# Shaping an antibody Fv against a Methanospirillum polymerase beta-like region

The target is the DNA polymerase, beta-like region, from Methanospirillum.

Target sequence: MNRDQEGFSSDEKVIFNVIYSYASQIQEKYGEKIKRVILFGSWARGEGNSGSDVDLLVITSKLPIKSKIDIIGTACSFFTKTNVYLSIKVFSEDEFEQERDFSFIKTVIMEGKQIA

Starting antibody Fv: VH: EVQLQESGPSLVKPSQTLSLTCSVTGDSVSSQSWSWIRKFPGNKLEYMGYIDYEGDAYYHPSLKSRISITRDTSKNQYYLQLNSVTTEDTATYYCARYTLRYWGQGTSVTVSS VL: DIVLTQSPATLSVTPGDSVSLSCRASQSVDKNLHWYQQKSHESPRLLIKYAFLRLSGIPSRFSGSGSGTDFTLSINSVETEDFGMYFCQQSSSSPRTFGGGTKLEIK

Structure prediction before any mutation:
């Protein structure tokens, strides 16, 4: 397996380019209201393949529902352009802390990789 | 194509207010966040602050007592106002989109009596 | 504030040489480190975002690496158009800060 200096395979490089481009695009609009972008799921575990969704948790300051829909909807344009499906969940900081003991957030904490 | 252009005076006297305009084309000021950066003599860059898509502004702590960033979405412009300037505010001023992908050409401002 | 220290301050090279420019952060910025080029009388130009992602249109001779506190911008086979200032910038915490720059100049 050929890996670059960052330890990425060719396929992982494509996936991370898409992830970071998405992160940059939402930061352009929402600025510091985007608190964290966390990769989780199979790609975070190093088990991702071409059939795997790219699972992202976006942690924000408190935002109206219209903004949360916009953040999720921004990911849709990446599928058309790159054939990479970004599966986005949006939590406020407060929601993330309130749900810390629930299985979903526990999984993100255990395996997640902070992207931005 | 996103383009930004700074405009304003090139010379300001000490204790006065520096006012600059950034005109944006190819994008909407109301749909993104927009920054001001300055470069001092000697190549030191300072991120001054930004205005977000809702019109809320965020400032470098060292400037927040005298800086104001505002916008006019109908003109597709945003503005820098820096009060009580001194010769230490002499710099090239840039407007840029929030992630600094797109920059204006810069405008040189000298603070001198 | 996160302080970014760039070294060397000046790097004198002949076209065709390969070079590495260093940026060191006073605390971890993860991969939230970006590289800019600024030539005389021009605005800064974003080259690399998130430590390693080269922007579209940037020549492949530019590459970035690092994470945490230590970052490198590499230029393979410097061309005459590459001479100028190079800045790193962090977006991990407020306020966003820049390094002091490295001047790449012809020997």
């Amino acid at each position: 397996m050929n890996r670059d200096q960052e330890g990425f395979s060719s396929d992982e490089k494509v996936i991370f380019n898409v992830i970071y481009s998405y992160a940059s695009q939402i930061q352009e609009k929402y600025g510091e209201k985007i608190k964290r972008v966390i990769l989780f799921g199979s790609w975070a575990r190093g088990e991702g393949n071409s059939g795997s969704d790219v699972d992202l948790l976006v942690i924000t300051s408190k935002l109206p529902i219209k903004s949360k829909i916009d953040i999720i909807g921004t990911a849709c344009s990446f599928f058309t352009k790159t054939n990479v499906y970004l599966s986005i969940k949006v939590f406020s900081e407060d929601e993330f802390e309130q749900e810390r003991d629930f299985s979903f957030i526990k999984t993100v904490i255990m395996e997640g990789k902070q992207i931005a | 194509e996103v383009q930004l252009q700074e405009s304003g005076p090139s010379l300001v006297k000490p204790s006065q207010t520096l006012s600059l305009t950034c005109s944006v084309t190819g994008d909407s000021v109301s749909s993104q966040s927009w920054s001001w950066i300055r470069k001092f003599p000697g190549n030191k860059l300072e991120y001054m602050g930004y205005i977000d898509y809702e019109g809320d502004a965020y400032y470098h702590p060292s400037l927040k007592s005298r800086i104001s960033i505002t916008r006019d979405t109908s003109k597709n412009q945003y503005y820098l106002q820096l009060n009580s300037v001194t010769t230490e505010d002499t710099a090239t001023y840039y407007c840029a989109r929030y992630t600094l992908r797109y920059w204006g050409q810069g405008t040189s401002v000298t603070v001198s009596s | 504030d996160i302080v970014l220290t760039q070294s060397p301050a000046t790097l004198s090279v002949t076209p065709g040489d390969s070079v590495s420019l260093s940026c060191r952060a006073s605390q971890s910025v993860d991969k939230n480190l970006h590289w800019y080029q600024q030539k005389s009388h021009e605005s800064p130009r974003l080259l690399i975002k998130y430590a390693f992602l080269r922007l579209s249109g940037i020549p492949s001779r530019f590459s970035g690496s690092g994470s945490g506190t230590d970052f490198t911008l590499s230029i393979n086979s410097v061309e005459t158009e590459d001479f100028g200032m190079y800045f790193c910038q962090q977006s991990s915490s407020s306020p966003r800060t820049f390094g002091g720059g490295t001047k790449l100049e012809i020997k």

All structures and binding outcomes here come from computation, not measurement.

## The heavy-chain loops and CDR-L3

The first design combines heavy p.Ser33Phe/p.Tyr53Phe/p.Thr99Arg, with each chain numbered sequentially. Heavy Ser33 hydrogen-bonds to the backbone of target Glu28 and Lys29. Heavy Tyr53 rests against target Lys29 and Tyr30 and hydrogen-bonds to Ser67, while heavy Thr99 touches target Gln27 and hydrogen-bonds to Glu28.

Should the binder carry these changes, its predicted affinity falls sharply, so the starting sequence remains the working design. The variant cannot be placed reliably on the target. Larger side chains may crowd the area around target Glu28, but no single change can be blamed.

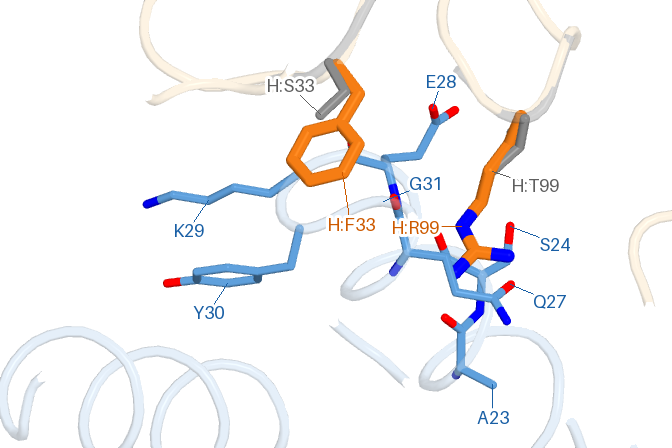
Heavy p.Ser33Phe/p.Thr99Arg laid onto the earlier pose near target Gln27, Glu28 and Lys29, with old side chains gray, new ones orange and target residues blue. These views use one predicted model apiece and draw its polar contacts as dashes; the description keeps to bonds found in a majority of the models.

Light p.Arg96Lys alters a CDR-L3 residue that has no lasting contact with the target. With this change, the binder is predicted to bind more readily, and it becomes the working design. The lysine keeps the positive charge and makes no steady contact either, so the contacts do not explain the gain.

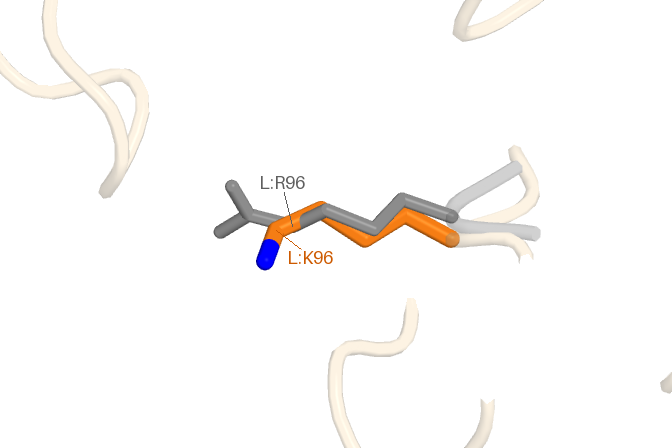
Light p.Arg96Lys, with no target residue near enough to be drawn.

Heavy p.Tyr53Trp enlarges the CDR-H2 ring that lies against target Lys29 and Tyr30 and hydrogen-bonds to Ser67. Versus the working design, it is predicted to bind worse and is dropped. Tryptophan keeps the packing but loses the hydrogen bond. That loss may contribute, though the bulkier ring could simply fit this surface less well.

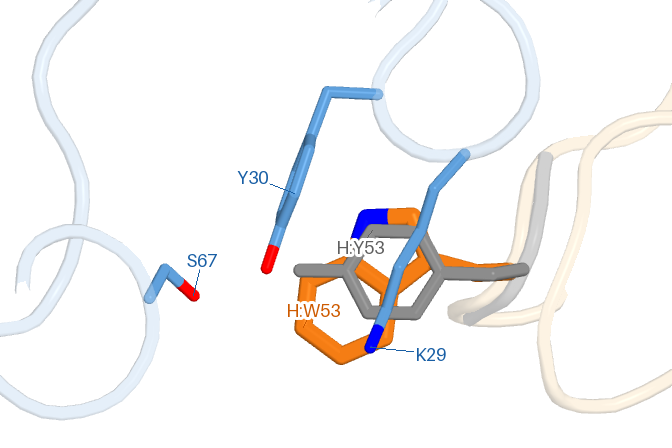
Heavy p.Tyr53Trp beside target Lys29, Tyr30 and Ser67.

In CDR-H3, heavy p.Tyr98Gln replaces a tyrosine that covers target Gln27, Glu28 and Gly31 and uses its backbone to hydrogen-bond to Glu28. In the model, the variant looks like a far worse binder than the working design, and it is discarded. No dependable bound arrangement emerges. A flexible, polar glutamine probably cannot replace the broad packing surface of the ring.

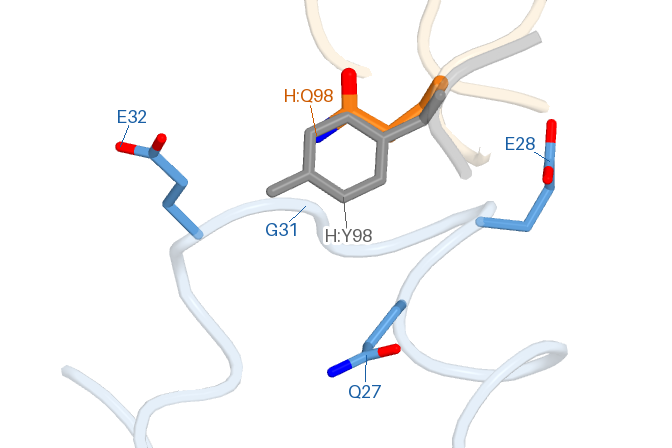
Heavy p.Tyr98Gln among target Gln27, Glu28, Gly31 and Glu32.

## CDR-L1, CDR-L2 and the heavy-chain patch

Light p.Asp30Leu changes a CDR-L1 aspartate that only grazes Gln114, in a strand of the target. Set against the working design, the variant's predicted affinity comes out ahead, and the change is kept. Leucine now settles against target Gln114. The likely benefit is that a nonpolar side chain sheds water more cheaply than a carboxylate, making close packing easier.

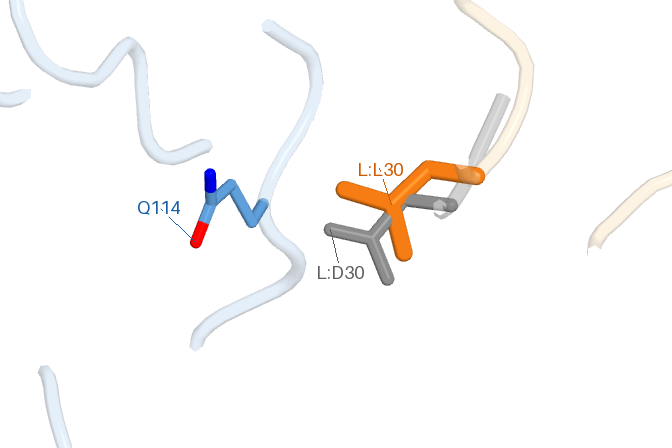
Light p.Asp30Leu next to target Gln114.

Heavy p.Tyr50Lys replaces a CDR-H2 tyrosine that lies across target Gly31 and Glu32 and hydrogen-bonds to the latter's backbone. Should the binder carry this change, its affinity is expected to fall steeply, so the tyrosine stays.

Lysine still touches target Glu32 but forms no salt bridge with it. The hydrogen bond and the contact with target Gly31 disappear, and heavy Gln32 loses its packing against target Glu28. Glycine leaves the backbone exposed, so this target loop plausibly suits a flat ring better than a flexible, charged chain.

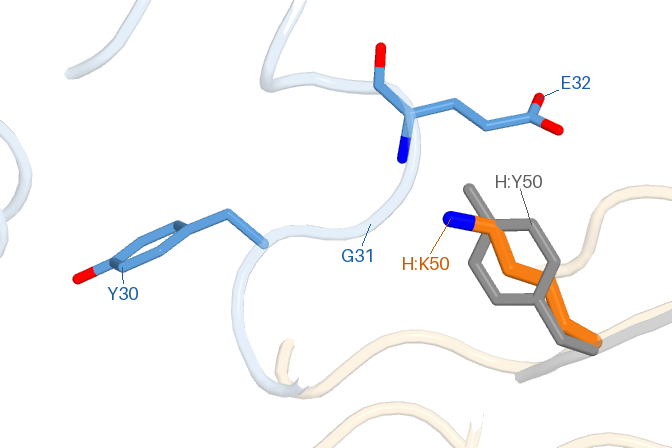
Heavy p.Tyr50Lys facing target Tyr30, Gly31 and Glu32.

The next design joins heavy p.Thr99Leu with light p.Tyr50Val/p.Phe52Met. Heavy Thr99 sits against target Gln27 and Glu28, hydrogen-bonding to the glutamate through both backbone and side chain. Light Tyr50 leans on target Tyr20 and hydrogen-bonds to Gln27, and light Phe52 touches target Glu6, Phe8 and Tyr20. So altered, the binder is predicted to bind less readily, and none of these changes is retained.

Heavy Leu99 adds a contact with target Ser24 but gives up the side-chain bond to Glu28. Light Val50 keeps only target Tyr20, and light Met52 only target Phe8. Heavy Gln32 also parts from target Glu28, as does light Leu53 from target Asn17. Lost hydrogen bonds and thinner packing could both matter, but their effects cannot be separated.

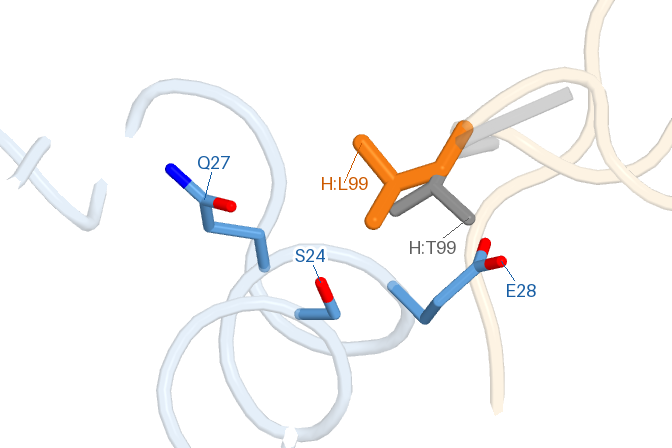
Heavy p.Thr99Leu alongside target Ser24, Gln27 and Glu28.

Another design pairs heavy p.Tyr53Phe with light p.Lys31Arg/p.Ser92Leu. In the working design, heavy Tyr53 touches target Lys29 and Tyr30 but no longer bonds to Ser67. Light Lys31 forms a salt bridge with target Glu6, and light Ser92 has no regular partner on the target. Versus the working design, the combination binds better in the prediction, and all three changes carry forward.

Heavy Phe53 preserves the ring's packing, light Arg31 keeps the salt bridge while reaching target Phe8, and light Leu92 meets target Ala116. Nearby, light Asn32 gains a hydrogen bond to the backbone of target Ile115, and light Phe52 picks up target Lys13. The broader light-chain footprint is a plausible cause, although no one change can take the credit.

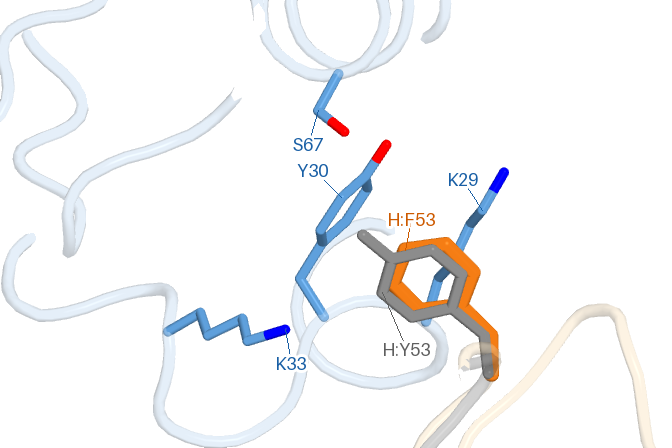
Heavy p.Tyr53Phe with target Lys29, Tyr30, Lys33 and Ser67.

## Along the target helix

Heavy p.Ser33Asp puts an acid in place of the CDR-H1 serine that bonds to the backbone of target Glu28 and Lys29. The modelled variant looks like a much worse binder than the working design and is set aside. Its position on the target is too uncertain to read contacts from. Repulsion from target Glu28 is a reasonable guess, as is the loss of serine's small hydrogen-bond donor.

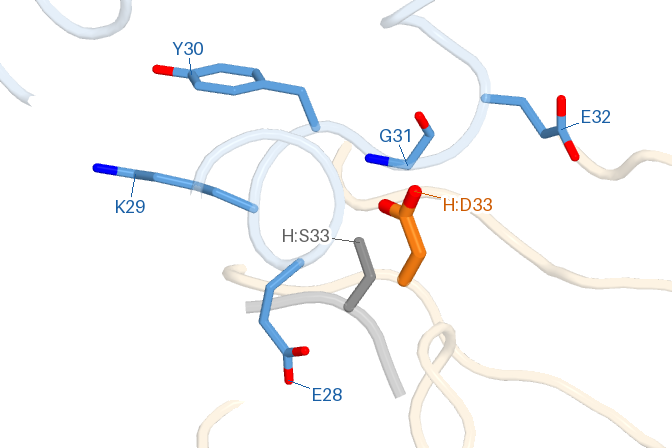
Heavy p.Ser33Asp near target Glu28, Lys29 and Gly31.

Light p.Tyr50Asp also introduces an acid, replacing the ring that contacts target Tyr20 and hydrogen-bonds to Gln27. Its computed affinity, set against the working design, comes out about even, and the change is not adopted.

Aspartate still touches target Tyr20 but loses the bond to Gln27, and light Phe52 slips off target Tyr20. Meanwhile, target Ser24 gains packing from heavy Thr99 and a hydrogen bond from light Lys49. These gains may offset the losses.

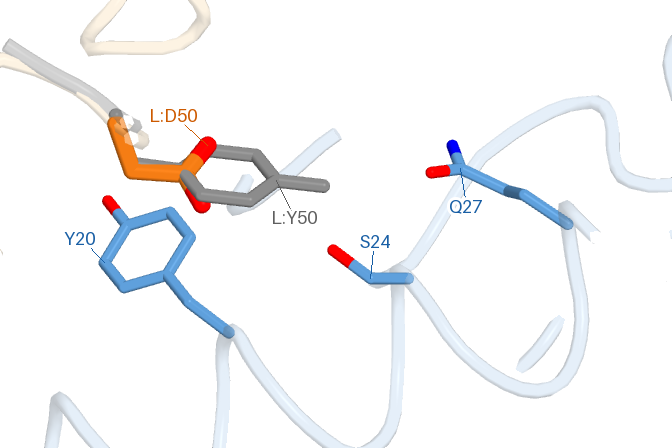
Light p.Tyr50Asp opposite target Tyr20, Ser24 and Gln27.

Heavy p.Tyr98Ser swaps the ring lying over target Gln27, Glu28 and Gly31 for a small polar side chain. Should the binder carry it, its predicted affinity falls, so the working design keeps tyrosine.

Serine loses the packing but retains the backbone bond to target Glu28 and adds further hydrogen bonds to that residue. Heavy Ser33 also gains a bond to target Glu28, heavy Asp56 forms a salt bridge with target Lys33, and heavy Tyr58 meets target Glu32. These additions may explain why serine costs less than glutamine does, yet they apparently cannot make up for the ring.

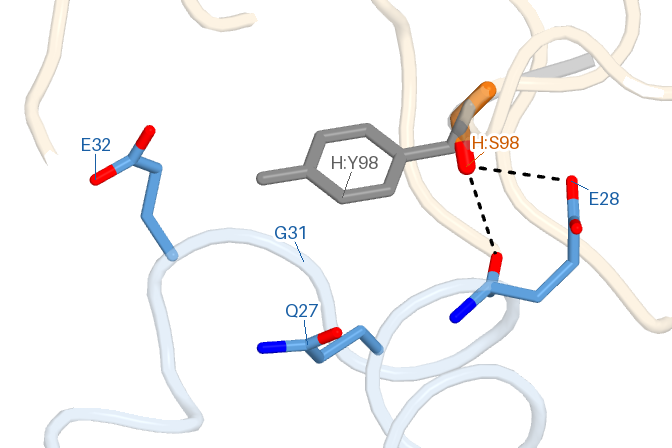
Heavy p.Tyr98Ser beside target Gln27, Glu28, Gly31 and Glu32.

## CDR-H2, CDR-L2 and CDR-H1

Heavy p.Tyr58Trp enlarges a residue that just brushes target Lys33. The binder is now predicted to bind much as before, and the working design stands. Tryptophan finds no stable contact. Target Glu32 trades a hydrogen bond with light Ser94 for one with heavy Tyr98, light Tyr50 loses its bond to target Gln27, and light Phe52 leaves target Tyr20. The reshuffling seems to have little net effect.

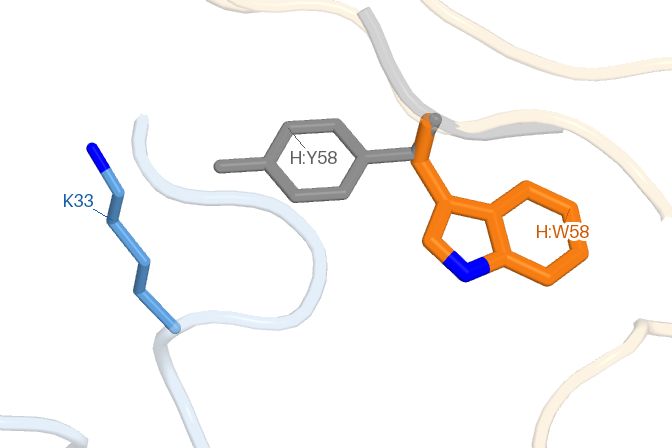
Heavy p.Tyr58Trp near target Lys33.

Light p.Phe52Ile removes a ring that touches target Glu6, Phe8, Lys13 and Tyr20. Versus the working design, it is expected to bind about equally well and is not taken up. Isoleucine holds on to target Glu6 and Phe8 alone, which suggests that the ring's extra reach toward the helix adds little.

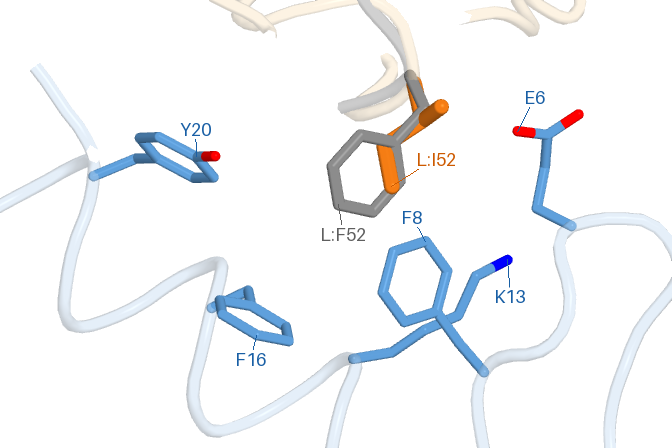
Light p.Phe52Ile among target Glu6, Phe8, Lys13, Phe16 and Tyr20.

Heavy p.Ser31Arg puts a long, positive side chain where serine makes only glancing contact with target Lys29. In the prediction, the variant looks like neither a better nor a worse binder than the working design, so serine remains. Arginine hardly meets target Lys29 either, and probably spends most of its time in solvent.

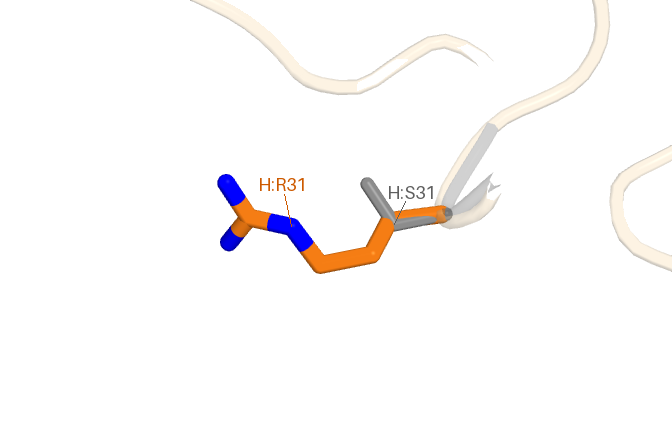
Heavy p.Ser31Arg, with no target residue close enough to appear.

Light p.Leu53Met changes a leucine resting on target Asn17 and Tyr20. The variant's modelled affinity comes out roughly level with that of the working design, which is left unchanged. Methionine touches the same residues, so either of these similarly sized hydrophobic side chains appears to serve.

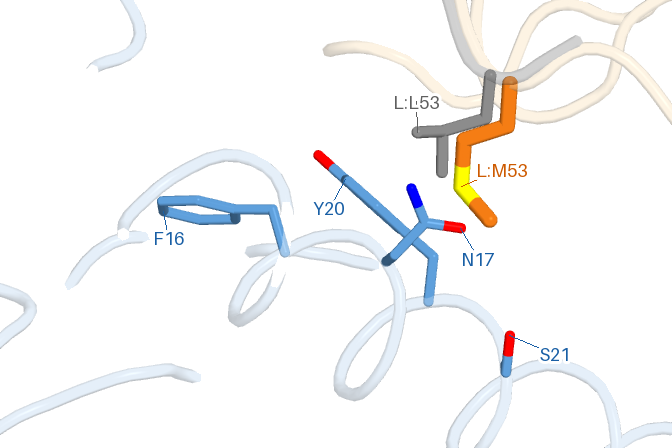
Light p.Leu53Met against target Phe16, Asn17, Tyr20 and Ser21.

## The whole interface

The best design overall carries heavy p.Tyr53Phe and light p.Asp30Leu/p.Lys31Arg/p.Ser92Leu/p.Arg96Lys. It is predicted to bind far better than the starting Fv, with a confidently modelled interface.

Final sequence: VH: EVQLQESGPSLVKPSQTLSLTCSVTGDSVSSQSWSWIRKFPGNKLEYMGYIDFEGDAYYHPSLKSRISITRDTSKNQYYLQLNSVTTEDTATYYCARYTLRYWGQGTSVTVSS VL: DIVLTQSPATLSVTPGDSVSLSCRASQSVLRNLHWYQQKSHESPRLLIKYAFLRLSGIPSRFSGSGSGTDFTLSINSVETEDFGMYFCQQSLSSPKTFGGGTKLEIK

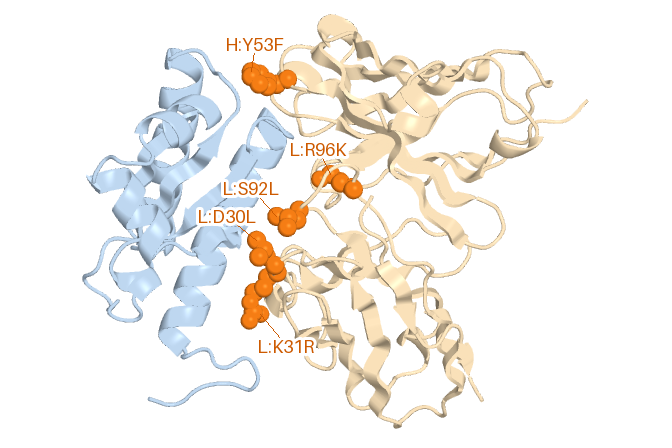
The final complex, with the target pale blue, the binder pale orange and side chains that differ from the start as orange spheres.

The predictions favor a heavy chain that closely fits the end of the target helix and the following loop, from Gln27 to Lys33. That means tyrosines at heavy 50 and 98, a small serine at heavy 33, and phenylalanine or tyrosine at heavy 53. Threonine seems suited to heavy 99, though it is never changed alone. Salt bridges from heavy Arg97 to target Glu28, and from heavy Asp52 and Glu54 to target Lys33, complete this patch but remain untested.

On the light chain, the predictions favor packing against the target strand from Gln114 to Ala116. Leucine helps at light 30, while light Leu92 on that strand and light Arg31 by target Glu6 are supported only as part of a combination. Lysine is preferred at light 96 for no evident reason. Light 50, 52 and 53 and heavy 31 and 58 tolerate the single changes tried without clear gain.

To preserve predicted affinity, avoid removing the rings at heavy 50 and 98, placing an acid at heavy 33, or enlarging heavy 53 to tryptophan.